Minibinder design against an Actinomycetota MaoC family dehydratase

The target is a MaoC family dehydratase from Actinomycetota, and the sequence used may be one domain of the protein.

Target sequence: MSDNNTGDNNTDTSGASHAASNGDLVRIGHGDYLYWEDLQPSTFGLGEYTFTEQEILEFAGRFDPQPFHVDPQAAEQIQFGGLIASGWHTGSVYMGLYARNFLNYTASLGSPGVENLRWLAPVRPGDVVRGTVEIVRSQPSGSNPKRGTVFFVSQLVNQDDVVVFRMEGRGMFGRRTPATN

Starting design: GKVDLFKNPELMRQFIKERIEQSKLARALGFSSFEHDEFLRKFEREFAERFGVDVKDPENLMF

The predicted pose of the binder on its target:
């Protein structure tokens, strides 16, 4: 689950890939990626992240400066009973884990967006979250024989085994071998 | 009329606490990610009915 090397166990390299600046565990841009054909229904662990008060205040001061995200004393007086991270901060943490520990080891071609994004519980200073991506299904592109689509569910789960963040999405990935029809 | 969840801090705290308990229960029961989501959505509808809250309020809670 926190072991992002299991997400790379589908690569075809006969030895360990060597990272460029963005990926220390797998050689990036050399064809040692997981391709669409390798991305079948399964669940990958993406590692952990610990929220600190400093990081909560820094993110929210820039991107979501509501009182309960930037002012610990004010936050104690309202419905959440203390400082909580912005939901956009939790989404950004997920994206970082996902990119560093999964997408950078795939033939990723981007995503048109997300669906059913939900913030399901407060996240507080000291909380530890674990990320996962669950591949639900994959399908070839009907219009482009060099790529396919993967549909997935993204989650963060905290130290108390509570799902704090969930979204659904899809990504496009290059194929190792173009479709023939 | 219906109770406005976003203007009732005590009810909001109760909702958040109960939803957390439901998430933990669903995880303990081994639910898949979709079963977990359906379980929470059912809880949200039942909570809304129980307290006279618009069913969309639990669904739209943001942090």
């Amino acid at each position: 689950m926190s072991d992002n090397n299991t997400g790379d166990n589908n690569t075809d390299t006969s030895g360990a890939s060597h990272a460029a600046s963005n990926g220390d565990l797998v050689r990036i841009g050399h064809g040692d990626y997981l391709y669409w054909e390798d991305l079948q229904p399964s669940t990958f662990g993406l590692g952990e992240y610990t929220f600190t008060e400093q990081e909560i205040l820094e993110f929210a001061g820039r991107f979501d400066p509501q009182p309960f995200h930037v002012d610990p004393q004010a936050a104690e007086q309202i419905q959440f009973g203390g400082l909580i991270a912005s939901g956009w901060h939790t989404g950004s943490v997920y994206m970082g884990l996902y990119a560093r520990n999964f997408l950078n080891y795939t033939a990723s071609l981007g995503s048109p967006g997300v669906e059913n994004l939900r913030w399901l519980a407060p996240v507080r200073p000291g909380d530890v979250v674990r990320g996962t991506v669950e591949i639900v299904r994959s399908q070839p592109s009907g219009s482009n024989p060099k790529r396919g689509t993967v549909f997935f569910v993204s989650q963060l789960v905290n130290q108390d085994d509570v799902v704090v963040f969930r979204m659904e999405g899809r990504g496009m990935f290059g194929r190792r071998t173009p479709a023939t029809n | 009329g219906k109770v406005d969840l976003f203007k009732n801090p005590e009810l909001m705290r109760q909702f958040i606490k109960e939803r957390i308990e439901q998430s933990k229960l669903a995880r303990a029961l081994g639910f898949s990610s979709f079963e977990h989501d359906e379980f929470l959505r059912k809880f949200e509808r039942e909570f809304a009915e129980r307290f006279g809250v618009d069913v969309k309020d639990p669904e739209n809670l943001m942090f």

The site on the target includes a loop bearing Gln79 and Phe80, a stretch from Arg118 to Pro122, a loop from Asp160 to Val163, and strands carrying Glu134, Val153 and Arg166. The binder, a helical protein of 63 residues, meets it mainly with its first two helices and its C-terminal tail. Below, residues numbered up to 63 are the binder's and all higher ones are the target's.

All structures and all gains or losses in binding are computed, and none has been confirmed by measurement. Each trial mutates the template, meaning the best design so far, and is compared with it. The first template is the starting design.

Trial 1. I20V, S33F and R41F are applied together. Ile20, in helix 1, rests against the target's Ala121 and Val162. In helix 2, Ser33 hydrogen-bonds to Glu134 and touches Val153, while Arg41 lies near the like-charged Arg118. Predicted binding is much weaker, and the template stays. The variant has no reliable placement on the target. A phenyl ring may be too large for the space at 33, but that effect cannot be separated from the others.

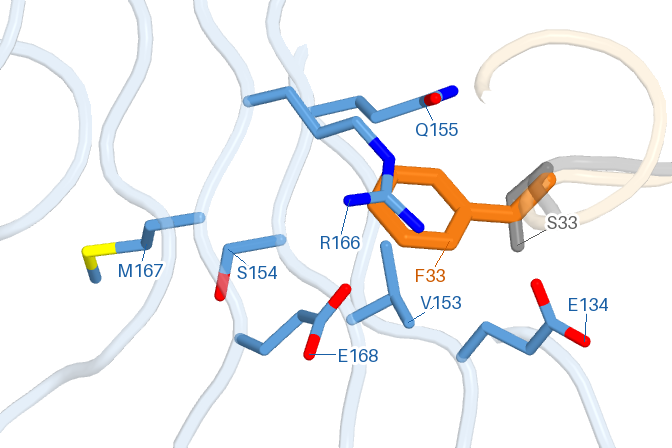
S33F overlaid on the template's pose, with the old side chain gray, the new one orange and target residues, including Glu134, Val153 and Arg166, blue. In every panel, a dashed line is a polar contact in that particular model; some don't hold up in repeat predictions, and the text doesn't count them.

Trial 2. The mutations are R13Q, S23R and L40Y. Arg13 touches the target's Gln79, Ser23 hydrogen-bonds to the backbone of Val163, and Leu40 lies against Leu120. The modelled interface deteriorates sharply and the set is dropped. No dependable pose emerges, though larger side chains at 23 and 40 could plausibly crowd both helices away from the target.

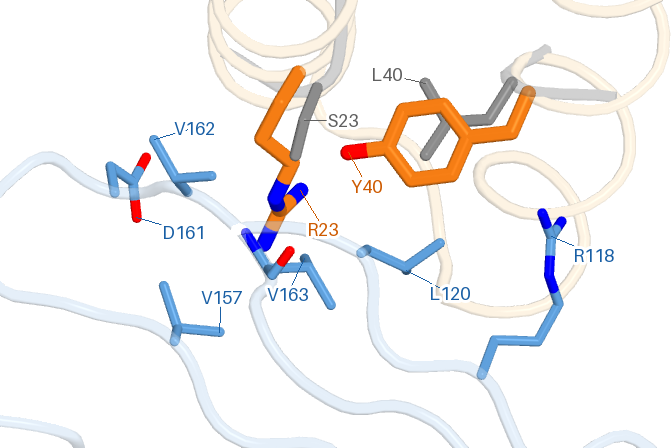
S23R and L40Y superimposed on the template's pose, near target Leu120, Val162 and Val163.

Trial 3. M62L changes a tail residue that contacts the target's Trp119. This is computed to be highly unfavorable, so Met62 remains. The binder's position becomes uncertain, a large effect for a conservative swap. Branched leucine may be unable to follow the indole ring as flexible methionine does.

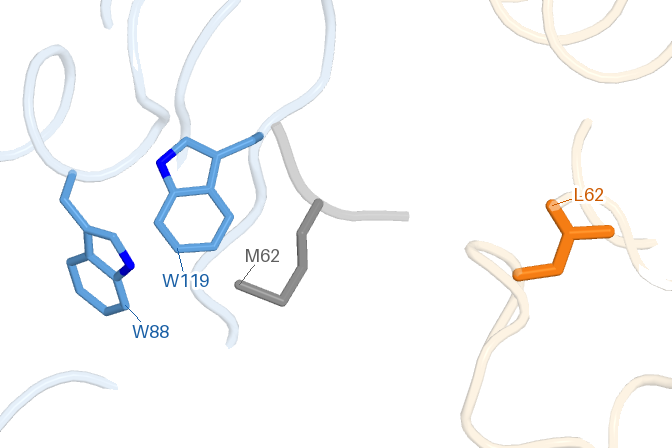
M62L overlaid on the template's pose, beside target Trp88 and Trp119.

Trial 4. R13K and R41K replace the arginines beside the target's Gln79 and Arg118, and F34E replaces a helix 2 ring lying on Val136 and Val153. The modelled interaction gets far weaker, and the template is unchanged. The complex is too uncertain to read contacts from. The lysines preserve charge, whereas Glu34 would bring an acid close to the valines and Glu168, making it a plausible but unproven cause.

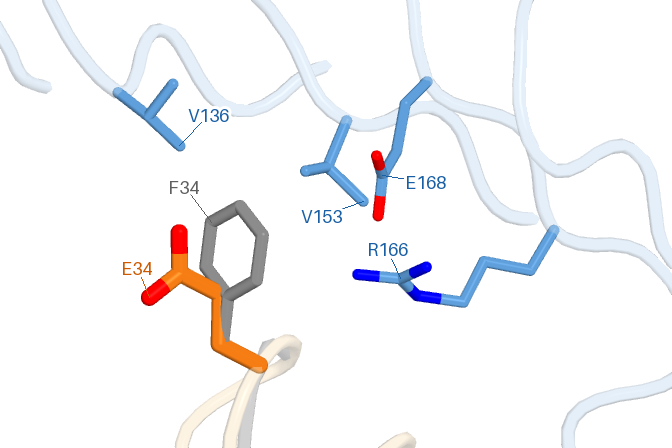
F34E with target Val136, Val153, Arg166 and Glu168.

Trial 5. S33A, L40M and R41I all fall in helix 2, where the old residues face the target's Glu134 and Val153, Leu120, and Arg118, respectively. The combination is expected to reduce affinity greatly and is discarded. No well-defined binding mode remains, so there are no contacts to show which mutation matters.

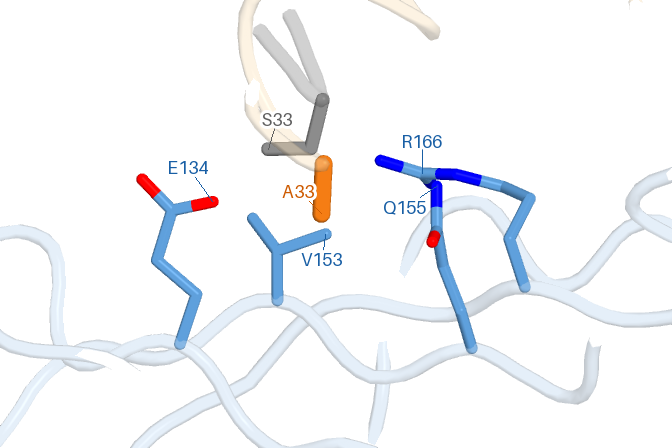
S33A with target Glu134, Val153, Gln155 and Arg166.

Trial 6. I20V is tested alone, shortening the side chain that meets the target's Ala121 and Val162. Predicted binding is weaker, and Ile20 stays. Val20 still touches Val162 but no longer reaches Ala121. Elsewhere, Ser33 leaves Val153 and Glu59 gains a backbone hydrogen bond to Arg118. Valine is probably too short to span this hydrophobic gap.

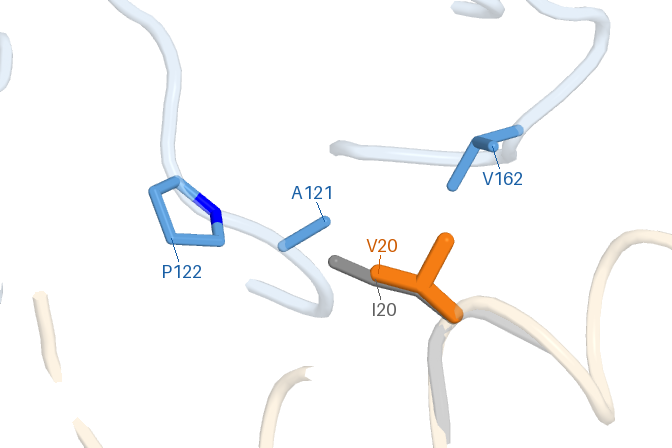
I20V with target Ala121, Pro122 and Val162.

Trial 7. R13M and I20V, at the contacts with the target's Gln79 and its Ala121 and Val162, accompany F63N. The terminal Phe63 nestles among Phe80, Ile84, Trp119, Leu120, Ala121 and Pro122, and its backbone hydrogen-bonds to that of Gly87. The modelled interface deteriorates severely, leaving the template in place. No credible pose is found. The loss exceeds that from I20V alone, perhaps because small, polar asparagine cannot fill the largely nonpolar pocket.

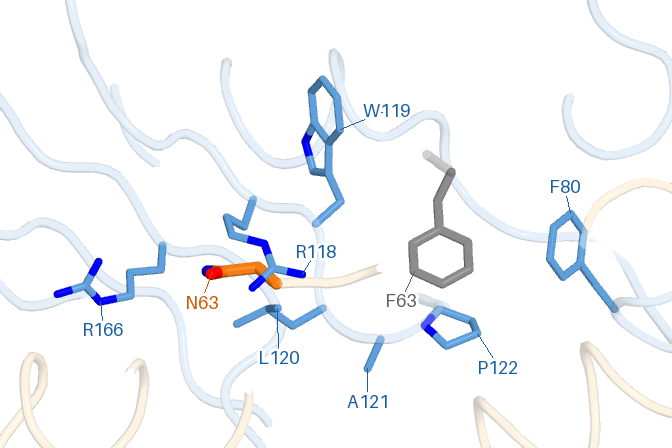
F63N laid onto the template's pose, near target Phe80, Trp119 and Pro122.

Trial 8. This variant carries I16P, E59D and F63H. Ile16, in helix 1, contacts the target's Phe80 and Pro122, Glu59 in helix 3 grazes Arg118, and Phe63 occupies the pocket beside Trp119. Predicted binding is far weaker, and none of the mutations is kept. The binder lacks a settled position. Proline tends to break helices and histidine is more polar than phenylalanine, so either could contribute.

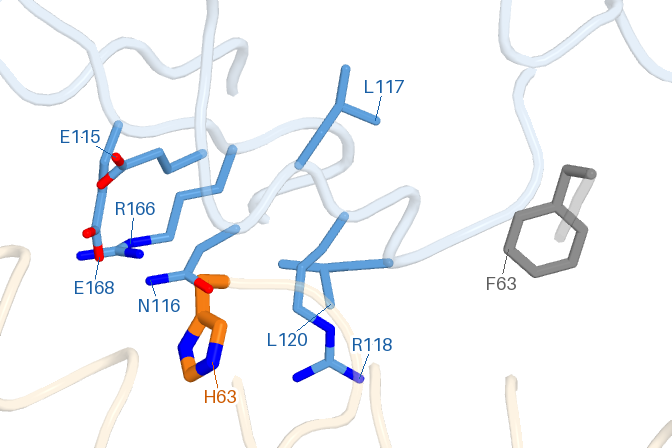
F63H superimposed on the template's pose, with target Arg118, Leu120 and Arg166.

Trial 9. I16G, S33F and M62Y alter the contacts with the target's Phe80 and Pro122, Glu134 and Val153, and Trp119, respectively. Together they are computed to be strongly unfavorable and are set aside. The pose cannot be trusted. Glycine removes a hydrophobic side chain and may loosen helix 1, while both new rings demand extra room.

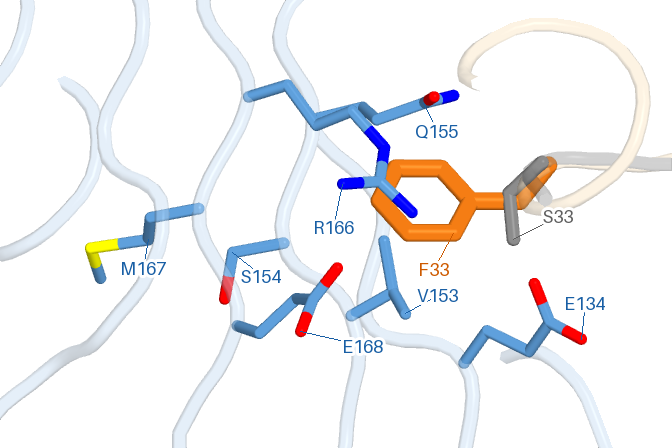
S33F overlaid on the template's pose, near target Glu134, Val153 and Gln155.

Trial 10. P9R, I16W and F63Y are combined. Pro9 touches the target's Gln79, while Ile16 and Phe63 both contact Phe80 and Pro122. The modelled interaction gets much weaker, so the template stands. No convincing complex forms in the prediction. Enlarging both residues that share this patch might overfill it, although no single mutation can be blamed.

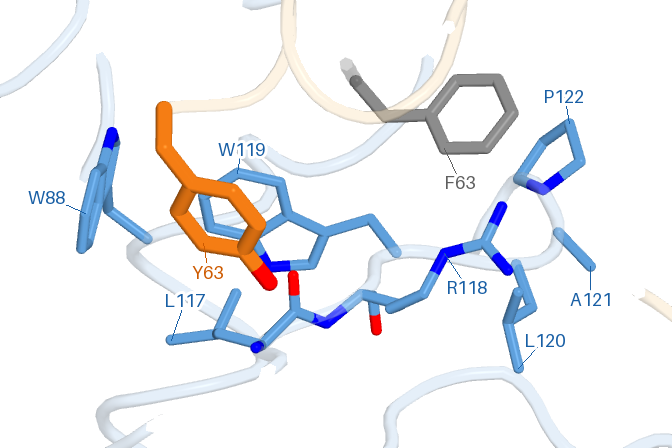
F63Y laid onto the template's pose, with target Trp88, Trp119 and Pro122.

Trial 11. The mutations are M12F, R27F and S33D. Met12 touches the target's Gln79, and Ser33 hydrogen-bonds to Glu134. Arg27, in helix 1, lies along Val157 and forms a salt bridge with Asp161, close to the like-charged Arg130. A large reduction in affinity is expected, and the variant is dropped. Its placement is unresolved. Phe27 cannot make the salt bridge and Asp33 would face another acid, both possible causes.

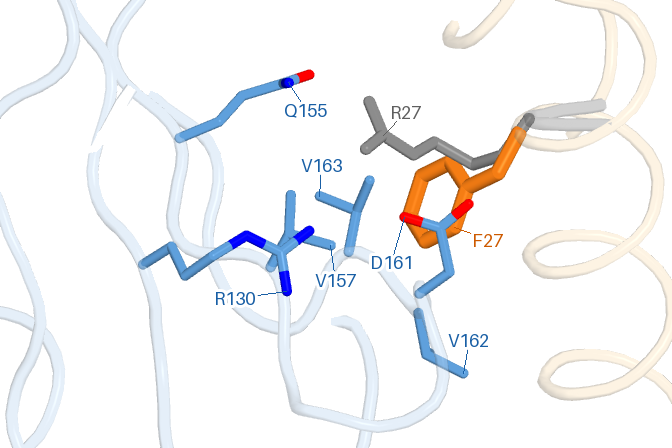
R27F overlaid on the template's pose, near target Arg130, Val157 and Asp161.

Trial 12. K24E reverses the charge of a helix 1 residue touching the target's Val162. The modelled interface deteriorates greatly, and Lys24 is retained. With no reliable pose the reason is tentative, but glutamate may be repelled by the nearby Asp160 and Asp161.

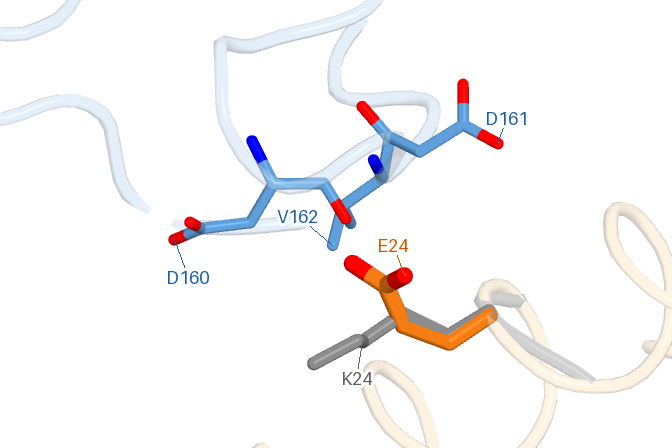
K24E superimposed on the template's pose, beside target Asp160, Asp161 and Val162.

Trial 13. I20M puts a longer, unbranched side chain at the contact with the target's Ala121 and Val162. Predicted binding is stronger, and this variant becomes the template. Met20 keeps both partners, and Ser23 now touches Val162 while Lys24 no longer does. Taken with I20V, this suggests that reach and flexibility help fill the gap.

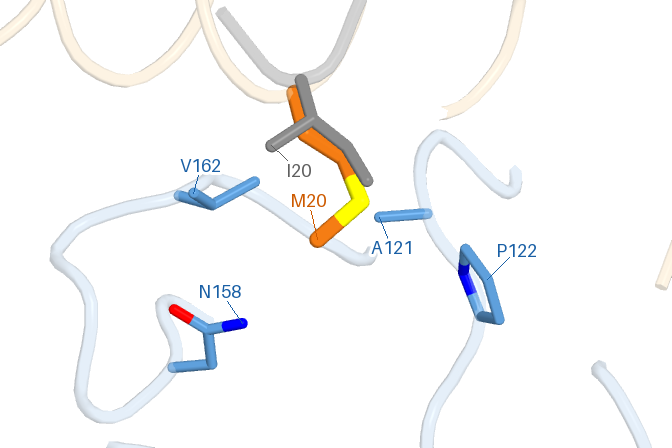
I20M with target Ala121, Pro122, Asn158 and Val162.

Trial 14. S32T, P58L and F63Y are introduced. Ser32, in a loop, has no lasting target contact, Pro58 in helix 3 only brushes the target's Arg118, and Phe63 sits in the pocket beside Trp119. The modelled interaction gets stronger, and all three mutations carry forward. Tyr63 retains the pocket contacts and the backbone bond to Gly87, while Thr32 and Leu58 remain peripheral. Arg41 now lies against Arg118, to which Glu59 gains a backbone hydrogen bond. The source of the gain is unclear, but the pocket appears to accept tyrosine here, so the result of trial 10 may reflect its other mutations or its different template.

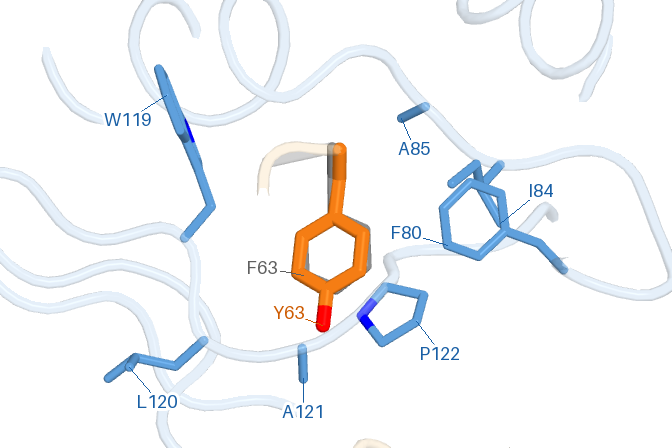
F63Y among target Phe80, Ile84, Trp119 and Pro122.

Trial 15. L25E, S33A and F34N are applied. Leu25, in helix 1, makes no steady contact. Ser33 hydrogen-bonds to the target's Glu134 and touches Val153, and Phe34 lies against Val136, Val153 and Glu168. The set is expected to enhance affinity and yields the new template. Ala33 makes a backbone hydrogen bond to Glu134 and touches Val153 and Gln155, and Asn34 trades the ring's contacts for a hydrogen bond to Arg166. Glu25 stays off the target, and Glu59 loses its bond to Arg118. Small, neutral residues may seat helix 2 better on the strands, though the credit cannot be divided, and S33A was also part of the discarded trial 5.

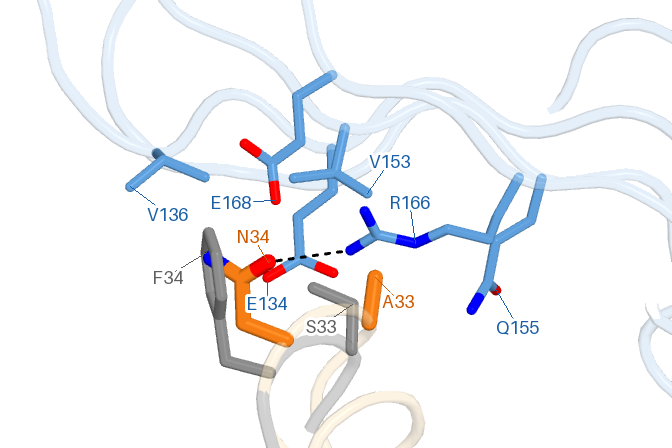
S33A and F34N with target Glu134, Val153, Gln155 and Arg166.

Trial 16. R13S shortens an arginine that in this template hydrogen-bonds to the backbone of the target's Gln79. Predicted binding is essentially unchanged, and the template keeps Arg13. Ser13 has no persistent partner, Pro9 leaves Gln79, and Met12 leaves Gln79 and Phe80. These contacts at the start of helix 1 therefore seem to contribute little.

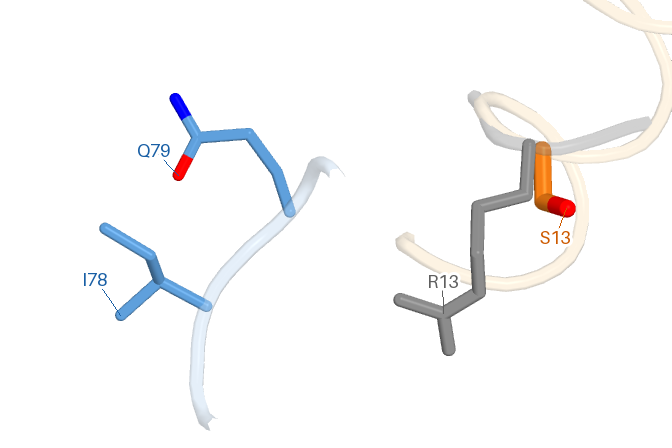
R13S beside target Ile78 and Gln79.

Trial 17. R27E reverses the charge of the residue that pairs with the target's Asp161 and touches Val157 and Val163, near Arg130. The mutation is computed to be very unfavorable, so Arg27 stays. Glu27 keeps only the Val163 contact. Further along the helix, Pro9 and Arg13 lose hold of Gln79, and Met12 of Phe80. Replacing the salt bridge with a like-charge pair probably outweighs any benefit from removing a positive charge near Arg130.

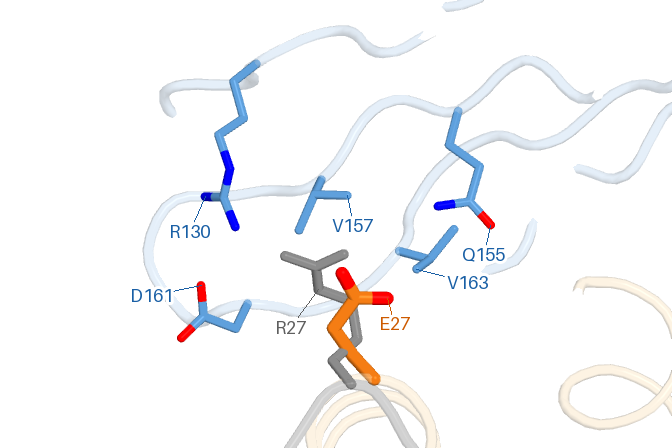
R27E with target Arg130, Val157, Asp161 and Val163.

Trial 18. M12L, E59D and Y63Q are combined. Met12 touches the target's Gln79 and Phe80, Glu59 skims Arg118, and Tyr63 fills the pocket beside Trp119. The modelled interface deteriorates substantially, and the mutations are not adopted. Gln63 keeps Trp119 and the backbone bond to Gly87 and adds a backbone hydrogen bond to His69, but loses the rest of the pocket. Met62 picks up Ala121 and Pro122, and Asp59 forms a salt bridge with Arg118. Leu12 retains only Gln79, Pro9 loses that contact, and Arg19 loses its bond to the Trp119 backbone. Removal of the ring is the likeliest cause, in line with the asparagine and histidine variants, although none of these isolates position 63.

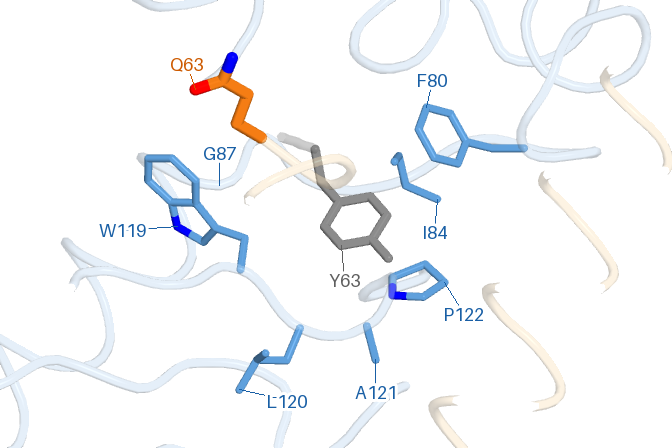
Y63Q with target Phe80, Ile84, Gly87, Trp119 and Pro122.

The best design overall is that of trial 15, which carries I20M, L25E, S32T, S33A, F34N, P58L and F63Y. Its predicted binding is far stronger than that of the starting design, and its interface is modelled with confidence.

Final design: GKVDLFKNPELMRQFIKERMEQSKEARALGFTANEHDEFLRKFEREFAERFGVDVKDLENLMY

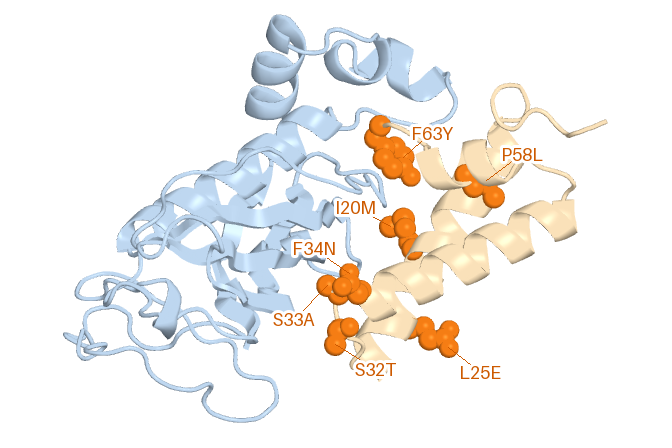
The final complex, with the target pale blue, the binder pale orange and the side chains that differ from the start as orange spheres.

The predictions favor a binder that covers the target's hydrophobic surface from Phe80 to Val162. That means a large aromatic residue at binder position 63, methionine rather than leucine at 62 against Trp119, and a long, flexible nonpolar residue at 20, where methionine outperforms isoleucine and valine falls short. Ile16 and Leu40 add to this cover, though they were only mutated in combinations.

Around this core, the predictions favor arginine at 27 to pair with the target's Asp161, and small, neutral residues at 33 and 34, with Asn34 bonding to Arg166. The final model also uses the binder's Asp37 and Glu44 to meet the basic patch of Arg118 and Arg166, and Arg19 and Ser23 to bond to the target's backbone, although their individual worth is untested. Position 13 tolerates shortening to serine.

The clearest things to avoid are glutamate at 24 or 27, valine at 20 and leucine at 62. On the weaker evidence of combined mutations, the predictions also disfavor asparagine, histidine or glutamine at 63, bulky or acidic residues at 33, glutamate at 34, and proline, glycine or tryptophan at 16.